# Design review: a minibinder for a DUF541 domain-containing protein

The starting design was a 69-residue helical minibinder that could not be placed with confidence on its target, a DUF541 domain-containing protein from Natrialbaceae. All structures and binding effects described here were predicted, not measured.

Target sequence: MEFAVSRDGRALVTLHEGSDTTARDEARATFVDALEALEADGPIVEWEITHVEIHELPTAPFEPYTVELAFVATVVVEADSADRAVNAGATTIDEALAAADVGTISYTSAPTASAG

Starting binder sequence: SELARRVYRLFRRNPRLRAEFAAELRRFMRQFAEHFRRNGQSLEEFMREFRRDLRGFLQRWFAYLARQL

Backbone model:
């Protein structure tokens, strides 16, 4: 049985930009590029970036920004139950985002599964 | 204003620091121009964001320079 498994998360992306606006813009672009690649050639079937915010401002002019992106990612898995789907889907999302190596990923809610 | 006059004196006495500020200001302008080009903003929206971001850039620089005084 196929399940759609979604997970809410946060990515922390560190980058060198000259301003708050360009830091948010470039961090979003970097993460979008990674998610699109995972959609084209990997397991992600749907994603959304729900919020982009400066996590840490530079304390000196040459130090990097750290930008937080809140996101939702969705995979489809085959499983015997919603509980097994949740576990398999969460692992799939974790491994895909870790392999993309775009920043520090953490998850903000329990994964959810729905029958497709 | 008073901070600006002290920074001006610091830059006169430290041309390397002035050059670093000028280089970073040019980088800021280049990055911001690219942002504007990519996003197709109205001029009004561009100027609002630019003023805000320039203020932040200058505030970080002035805080840093104040620690050098």
């Amino acid at each position: 049985m196929e399940f759609a498994v979604s997970r809410d998360g946060r990515a922390l992306v560190t980058l060198h930009e000259g301003s708050d606006t360009t830091a948010r813009d470039e961090a979003r672009a970097t993460f979008v590029d990674a998610l699109e690649a995972l959609e084209a050639d990997g397991p992600i079937v749907e994603w959304e970036i729900t919020h982009v915010e400066i996590h840490e401002l530079p304390t000196a002019p040459f130090e990097p920004y750290t930008v937080e992106l809140a996101f939702v990612a969705t995979v489809v898995v085959e499983a015997d139950s919603a509980d097994r789907a949740v576990n398999a889907g969460a692992t799939t999302i974790d491994e895909a985002l870790a392999a993309a190596d775009v920043g520090t990923i953490s998850y903000t809610s329990a994964p959810t599964a729905s029958a497709g | 204003s008073e901070l600006a006059r002290r920074v001006y004196r610091l830059f006169r006495r430290n041309p390397r620091l002035r050059a670093e500020f000028a280089a970073e200001l040019r980088r800021f302008m280049r990055q911001f121009a690219e942002h504007f080009r990519r996003n197709g903003q109205s001029l009004e929206e561009f100027m609002r964001e630019f003023r805000r971001d320039l203020r932040g850039f200058l505030q970080r620089w002035f805080a840093y320079l104040a620690r050098q005084l």

Each round edited the template, meaning the best design so far. Residues belong to the binder unless marked as the target's.

## Round 1: Arg55 to Pro, Trp61 to Phe

These helix 3 edits were inferior by the score and were dropped. Proline may have disrupted the helix, but neither design had a reliable pose to explain the result.

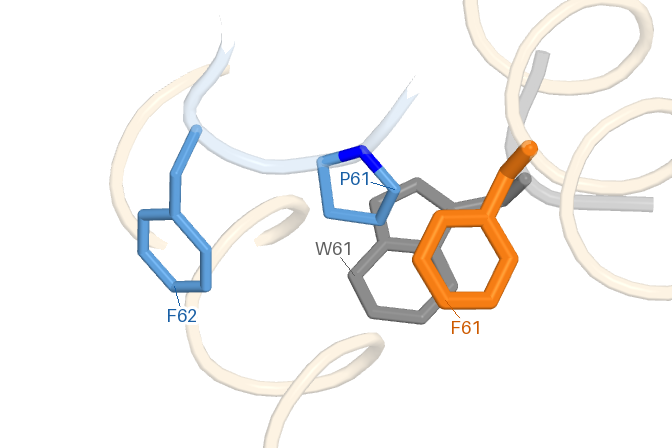
Trp61 to Phe near target Pro61 and Phe62, with the old side chain gray, the new one orange and target residues blue. In every panel, a dashed line is a polar contact in that particular model; the description keeps to bonds found in a majority of the models.

## Round 2: Phe32 to Tyr, Phe62 to Gly

The variant was again inferior to the start. It added a hydroxyl in helix 2 and removed a ring from helix 3, but its placement stayed too uncertain to interpret.

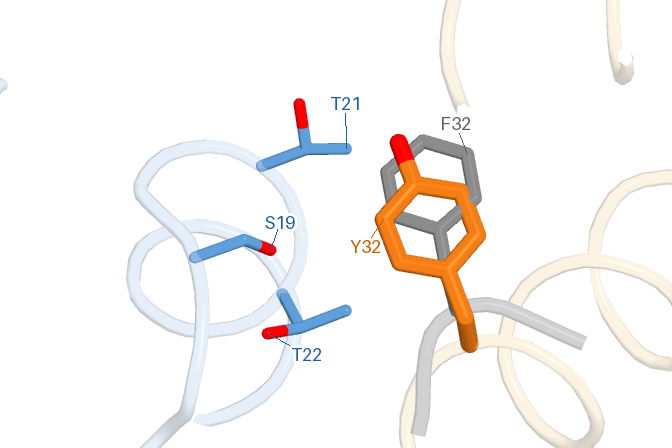
Phe32 to Tyr beside target Ser19, Thr21 and Thr22.

## Round 3: Glu34 to Arg, His35 to Tyr

By the score, this pair was far superior, and it became the template. A confident pose emerged: on helix 2, Arg34 formed salt bridges with target Glu17 and Glu26, while Tyr35 lay against target Thr21, Thr22 and Asp25.

Arginine plausibly replaced repulsion with attraction at this acidic patch, and tyrosine offered the target's helix a broader ring. Neither edit was tested alone, so the credit cannot be divided.

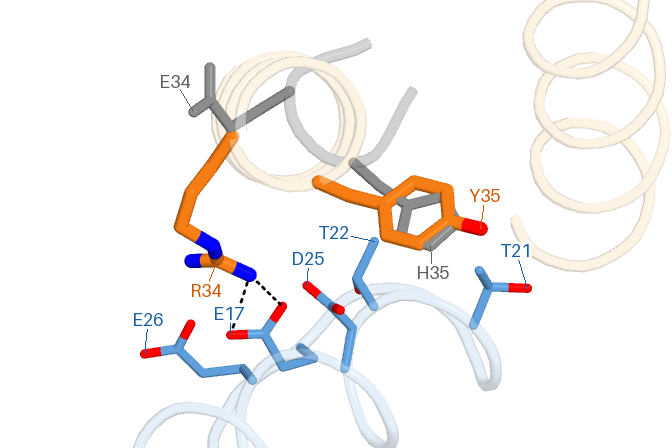
Glu34 to Arg and His35 to Tyr with target Glu17, Thr21, Thr22, Asp25 and Glu26.

## Round 4: Gln41 to Pro, Leu43 to Arg

The result was about level with the template, which was kept. Neither loop position 41 nor position 43 in helix 3 touched the target consistently, before or after.

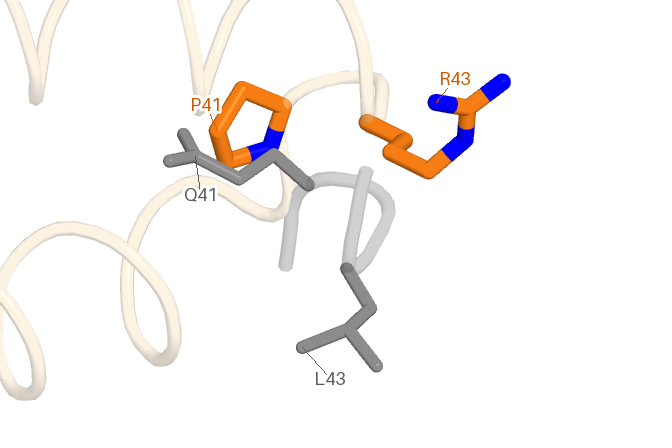
Gln41 to Pro and Leu43 to Arg, with no target residue close enough to draw.

## Round 5: Glu24 to Gln, Phe32 to His

This combination proved far inferior. Gln24 gained a hydrogen bond to the backbone of target Pro61, and His32 gained one to target Ser19. However, Phe32 had rested on target Thr21 and Thr22, and histidine kept only the latter. Gln31 also lost a backbone hydrogen bond, and Arg34 and Arg38 lost packing, perhaps outweighing the gains.

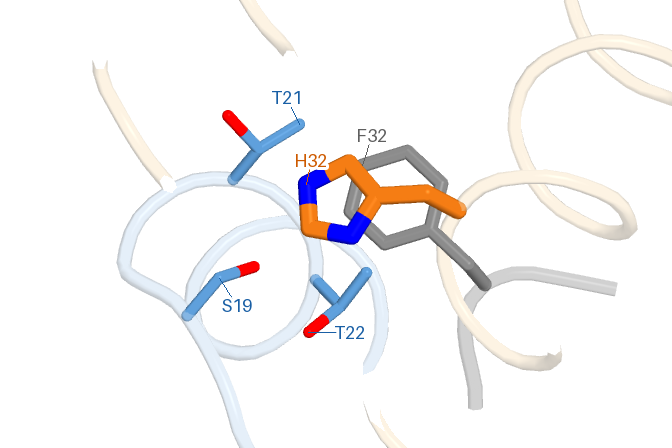
Phe32 to His near target Ser19, Thr21 and Thr22.

## Round 6: Gln31 to Arg, Arg34 to Pro

The edits gave a far inferior design with no dependable pose. In the template, Gln31 had hydrogen-bonded to the backbone of target His16 and Gly18, a fit that the longer arginine may not reproduce. Proline removed the charge behind Arg34's salt bridges and probably distorted helix 2.

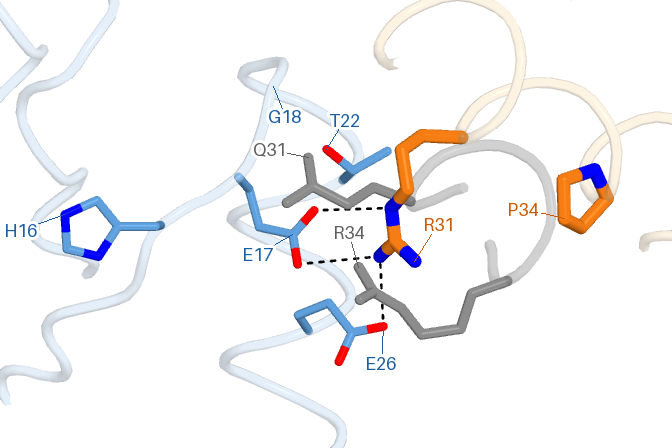
Gln31 to Arg and Arg34 to Pro with target His16, Glu17, Gly18 and Glu26.

## Round 7: Arg38 to His, Arg52 to Ser

Replacing both arginines was far inferior by the score. Arg38 had formed salt bridges with target Asp25 and Glu26 and touched target Ala29, while Arg52 had hydrogen-bonded to target Thr21. Neither shorter replacement held a steady contact.

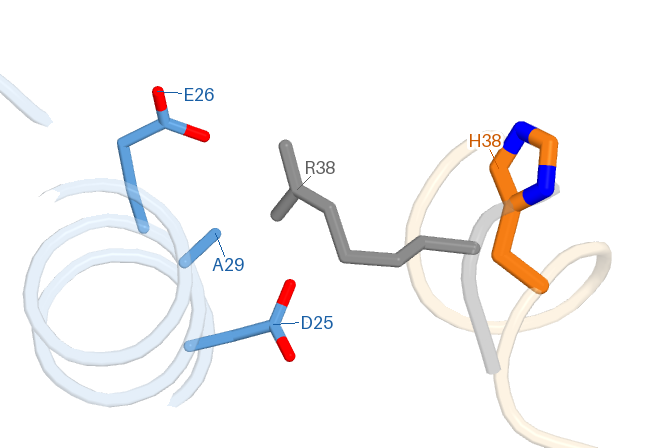
Arg38 to His opposite target Asp25, Glu26 and Ala29.

## Round 8: Arg12 to Met, Phe32 to Met

The two methionines left the design inferior. Position 12, in helix 1, made no lasting target contact in either form. Met32 still touched target Thr22 but lost target Thr21, suggesting that a flexible chain filled this spot less well than phenylalanine.

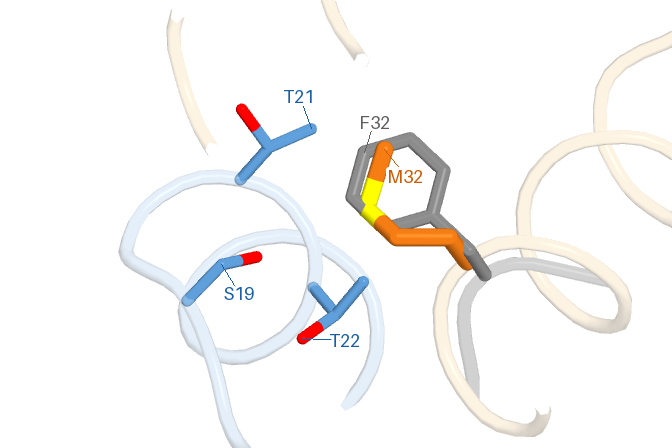
Phe32 to Met beside target Ser19, Thr21 and Thr22.

## Round 9: Gln31 to Lys, Arg60 to Tyr

This variant was far inferior and could not be placed reliably. Gln31 and, from helix 3, Arg60 had both hydrogen-bonded to the backbone of target Gly18, so the edits may have released that loop from two sides.

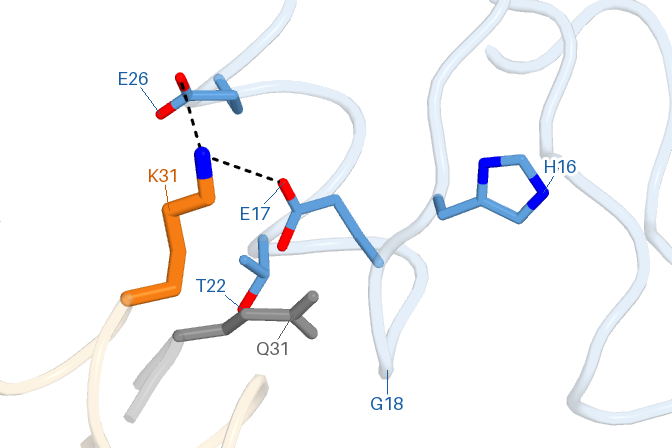
Gln31 to Lys near target His16, Glu17 and Gly18.

## Round 10: Gln31 to Glu, Phe32 to Met

The score put this pair far below the template. Glu31 kept the backbone bond to target Gly18, lost the one to target His16 and brought negative charge close to target Glu17. Met32 again missed target Thr21. The steeper drop than in round 8 suggested that the neutral amide mattered.

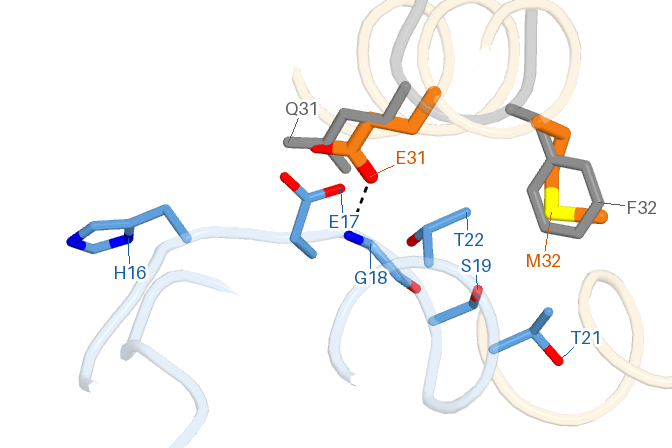
Gln31 to Glu and Phe32 to Met with target His16, Glu17, Gly18, Thr21 and Thr22.

## Round 11: Arg38 to Ala, Asp53 to Glu

A far inferior design resulted, with an uncertain pose. Alanine could not supply Arg38's salt bridges. Asp53, in helix 3, had hydrogen-bonded to target Ser19 and Thr21, and glutamate's extra length may have spoiled that geometry.

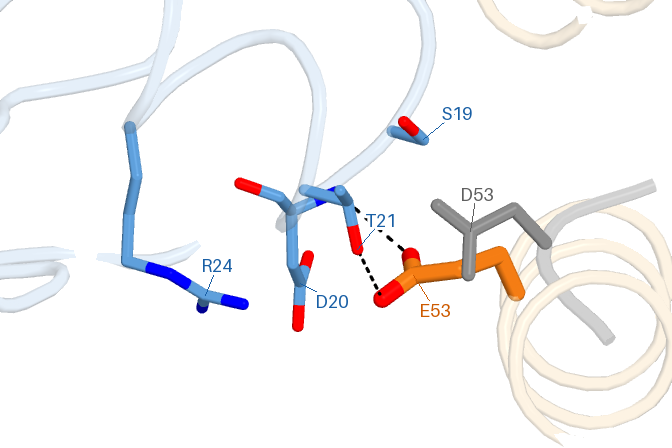
Asp53 to Glu near target Ser19, Asp20, Thr21 and Arg24.

## Round 12: Asp53 to Gln, Tyr64 to Gln

The two glutamines were far inferior and left no trustworthy pose. Besides altering Asp53's hydrogen-bonding group, they removed the Tyr64 ring that had rested on target Pro61 and Phe62, a nonpolar patch probably ill suited to an amide.

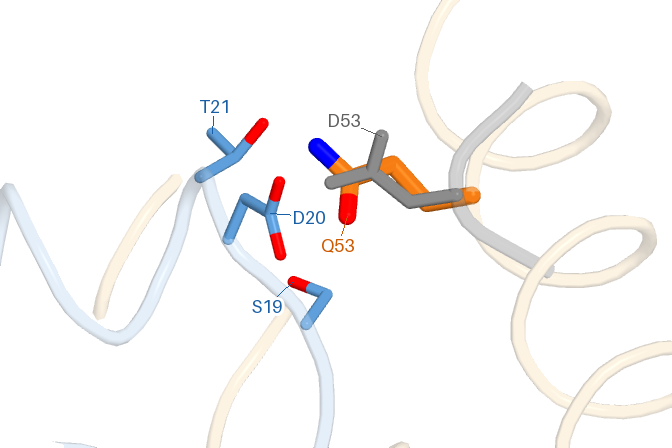
Asp53 to Gln, laid onto the template's pose, with target Ser19, Asp20 and Thr21.

## Round 13: Tyr35 to Arg, Trp61 to Phe

This design was inferior by a wide margin, and its placement became unclear. Tyr35 had covered the target's helix, and Trp61 had touched target Pro61. Extra positive charge apparently could not make up for the reduced aromatic surface.

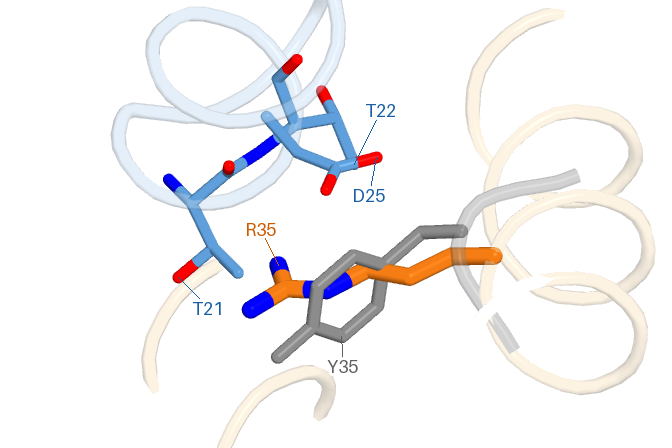
Tyr35 to Arg, laid onto the template's pose, with target Thr21, Thr22 and Asp25.

## Round 14: Gln31 to Arg, Arg38 to Val

By the score, the variant was far inferior. No convincing pose remained, possibly because helix 2 had given up both its amide against the target's loop and a charge facing target Asp25 and Glu26.

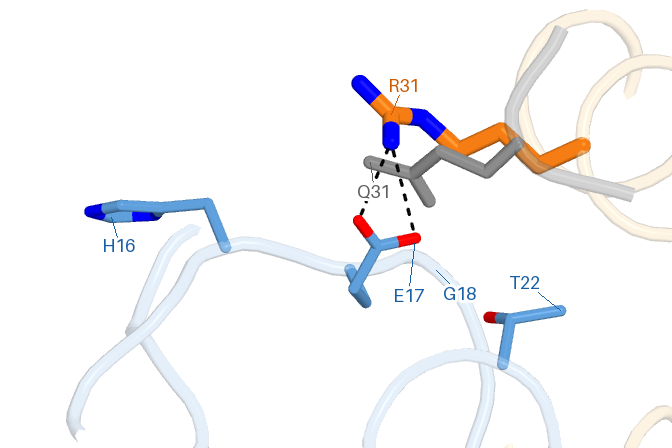
Gln31 to Arg beside target His16, Glu17, Gly18 and Thr22.

## Round 15: Gln31 to Lys, Phe57 to Leu

These edits also came out far inferior, without a reliable pose. Phe57 had only grazed target Gly18, making the loss of Gln31 the likelier cause, although leucine could have disturbed the binder's own packing.

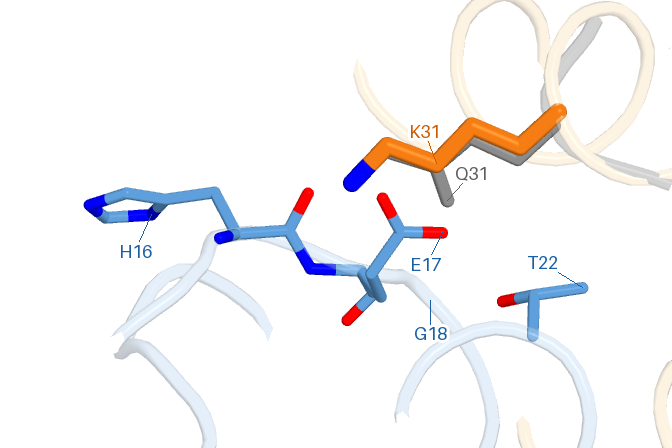
Gln31 to Lys, laid onto the template's pose, with target His16, Glu17, Gly18 and Thr22.

## Round 16: Arg34 to Lys, Arg38 to Ala

The pair was far inferior, although the pose survived. Lys34 bridged to target Glu26 but not target Glu17, suggesting that arginine's broader head spanned the two acids better. Ala38 made no steady contact, and Asn39 lost its hydrogen bond to target Asp25.

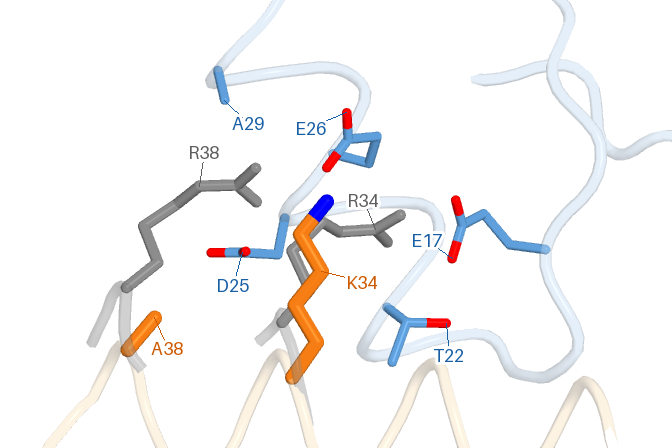
Arg34 to Lys and Arg38 to Ala with target Glu17, Asp25, Glu26 and Ala29.

## Round 17: Arg38 to Ile, Asp53 to Gln

The outcome was far inferior, and the round 3 template stood. The pose became uncertain, plausibly because isoleucine could form no salt bridges and glutamine fitted target Ser19 and Thr21 less well than aspartate.

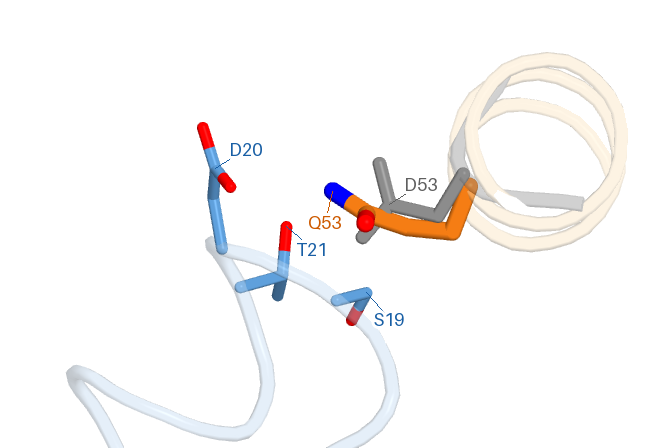
Asp53 to Gln, laid onto the template's pose, with target Ser19, Asp20 and Thr21.

## Round 18: Glu20 to Leu, Phe32 to Tyr

This variant was superior by the score and became the template. Where Glu20 had made no steady contact, Leu20 settled against target Phe62. Nearby, Glu24 gained packing on that ring and a hydrogen bond to target His16, which Arg27 now touched. Tyr32 kept target Thr22 but not target Thr21, and Asp53 lost its hydrogen bond to target Ser19.

The extended contact along helix 2 probably explained the gain, though neither edit was isolated. Tyr32 had also appeared in the inferior round 2, with a different partner edit and template.

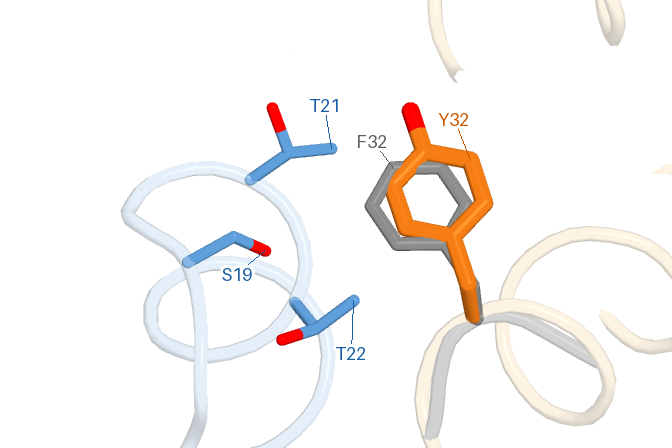
Phe32 to Tyr near target Ser19, Thr21 and Thr22.

## The resulting design

The best design carried Glu20 to Leu, Phe32 to Tyr, Glu34 to Arg and His35 to Tyr. It was far superior to the start by the score, with a confidently predicted interface.

Final binder sequence: SELARRVYRLFRRNPRLRALFAAELRRFMRQYARYFRRNGQSLEEFMREFRRDLRGFLQRWFAYLARQL

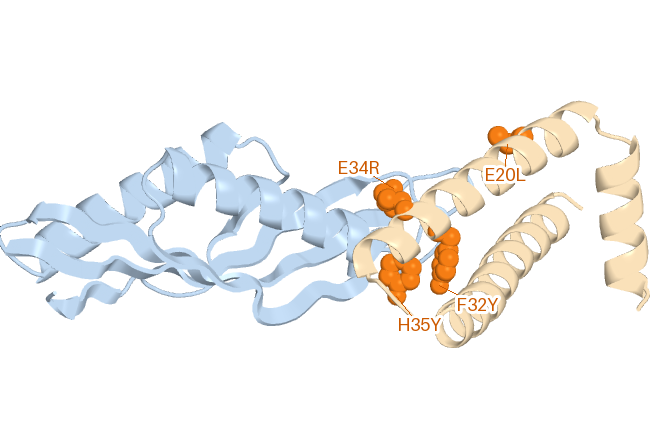
The final complex, with the target pale blue, the binder pale orange and side chains that differ from the start as orange spheres.

## What this target wants from a binder

The predictions favored arginines at positions 34 and 38, facing target Glu17, Asp25 and Glu26, and a neutral glutamine at 31 to bond with the backbone of target His16 and Gly18. Against the target's helix, they favored tyrosine at 35 and phenylalanine or tyrosine at 32, where contact with target Thr21 was not essential.

In the best model, Leu20, Trp61 and Tyr64 supplied nonpolar surface to the patch around target Pro61 and Phe62. Arg52 and Asp53 hydrogen-bonded to target Thr21, and Arg60 to target Gly18 and Tyr65.

The predictions disfavored either charge at 31, histidine or methionine at 32, shorter replacements for the interface arginines, longer side chains at 53, loss of aromatic surface at 35, 61 or 64, and proline within helices. Because every edit came paired with another, these preferences remain inferences, best supported at the repeatedly varied positions 31 and 38.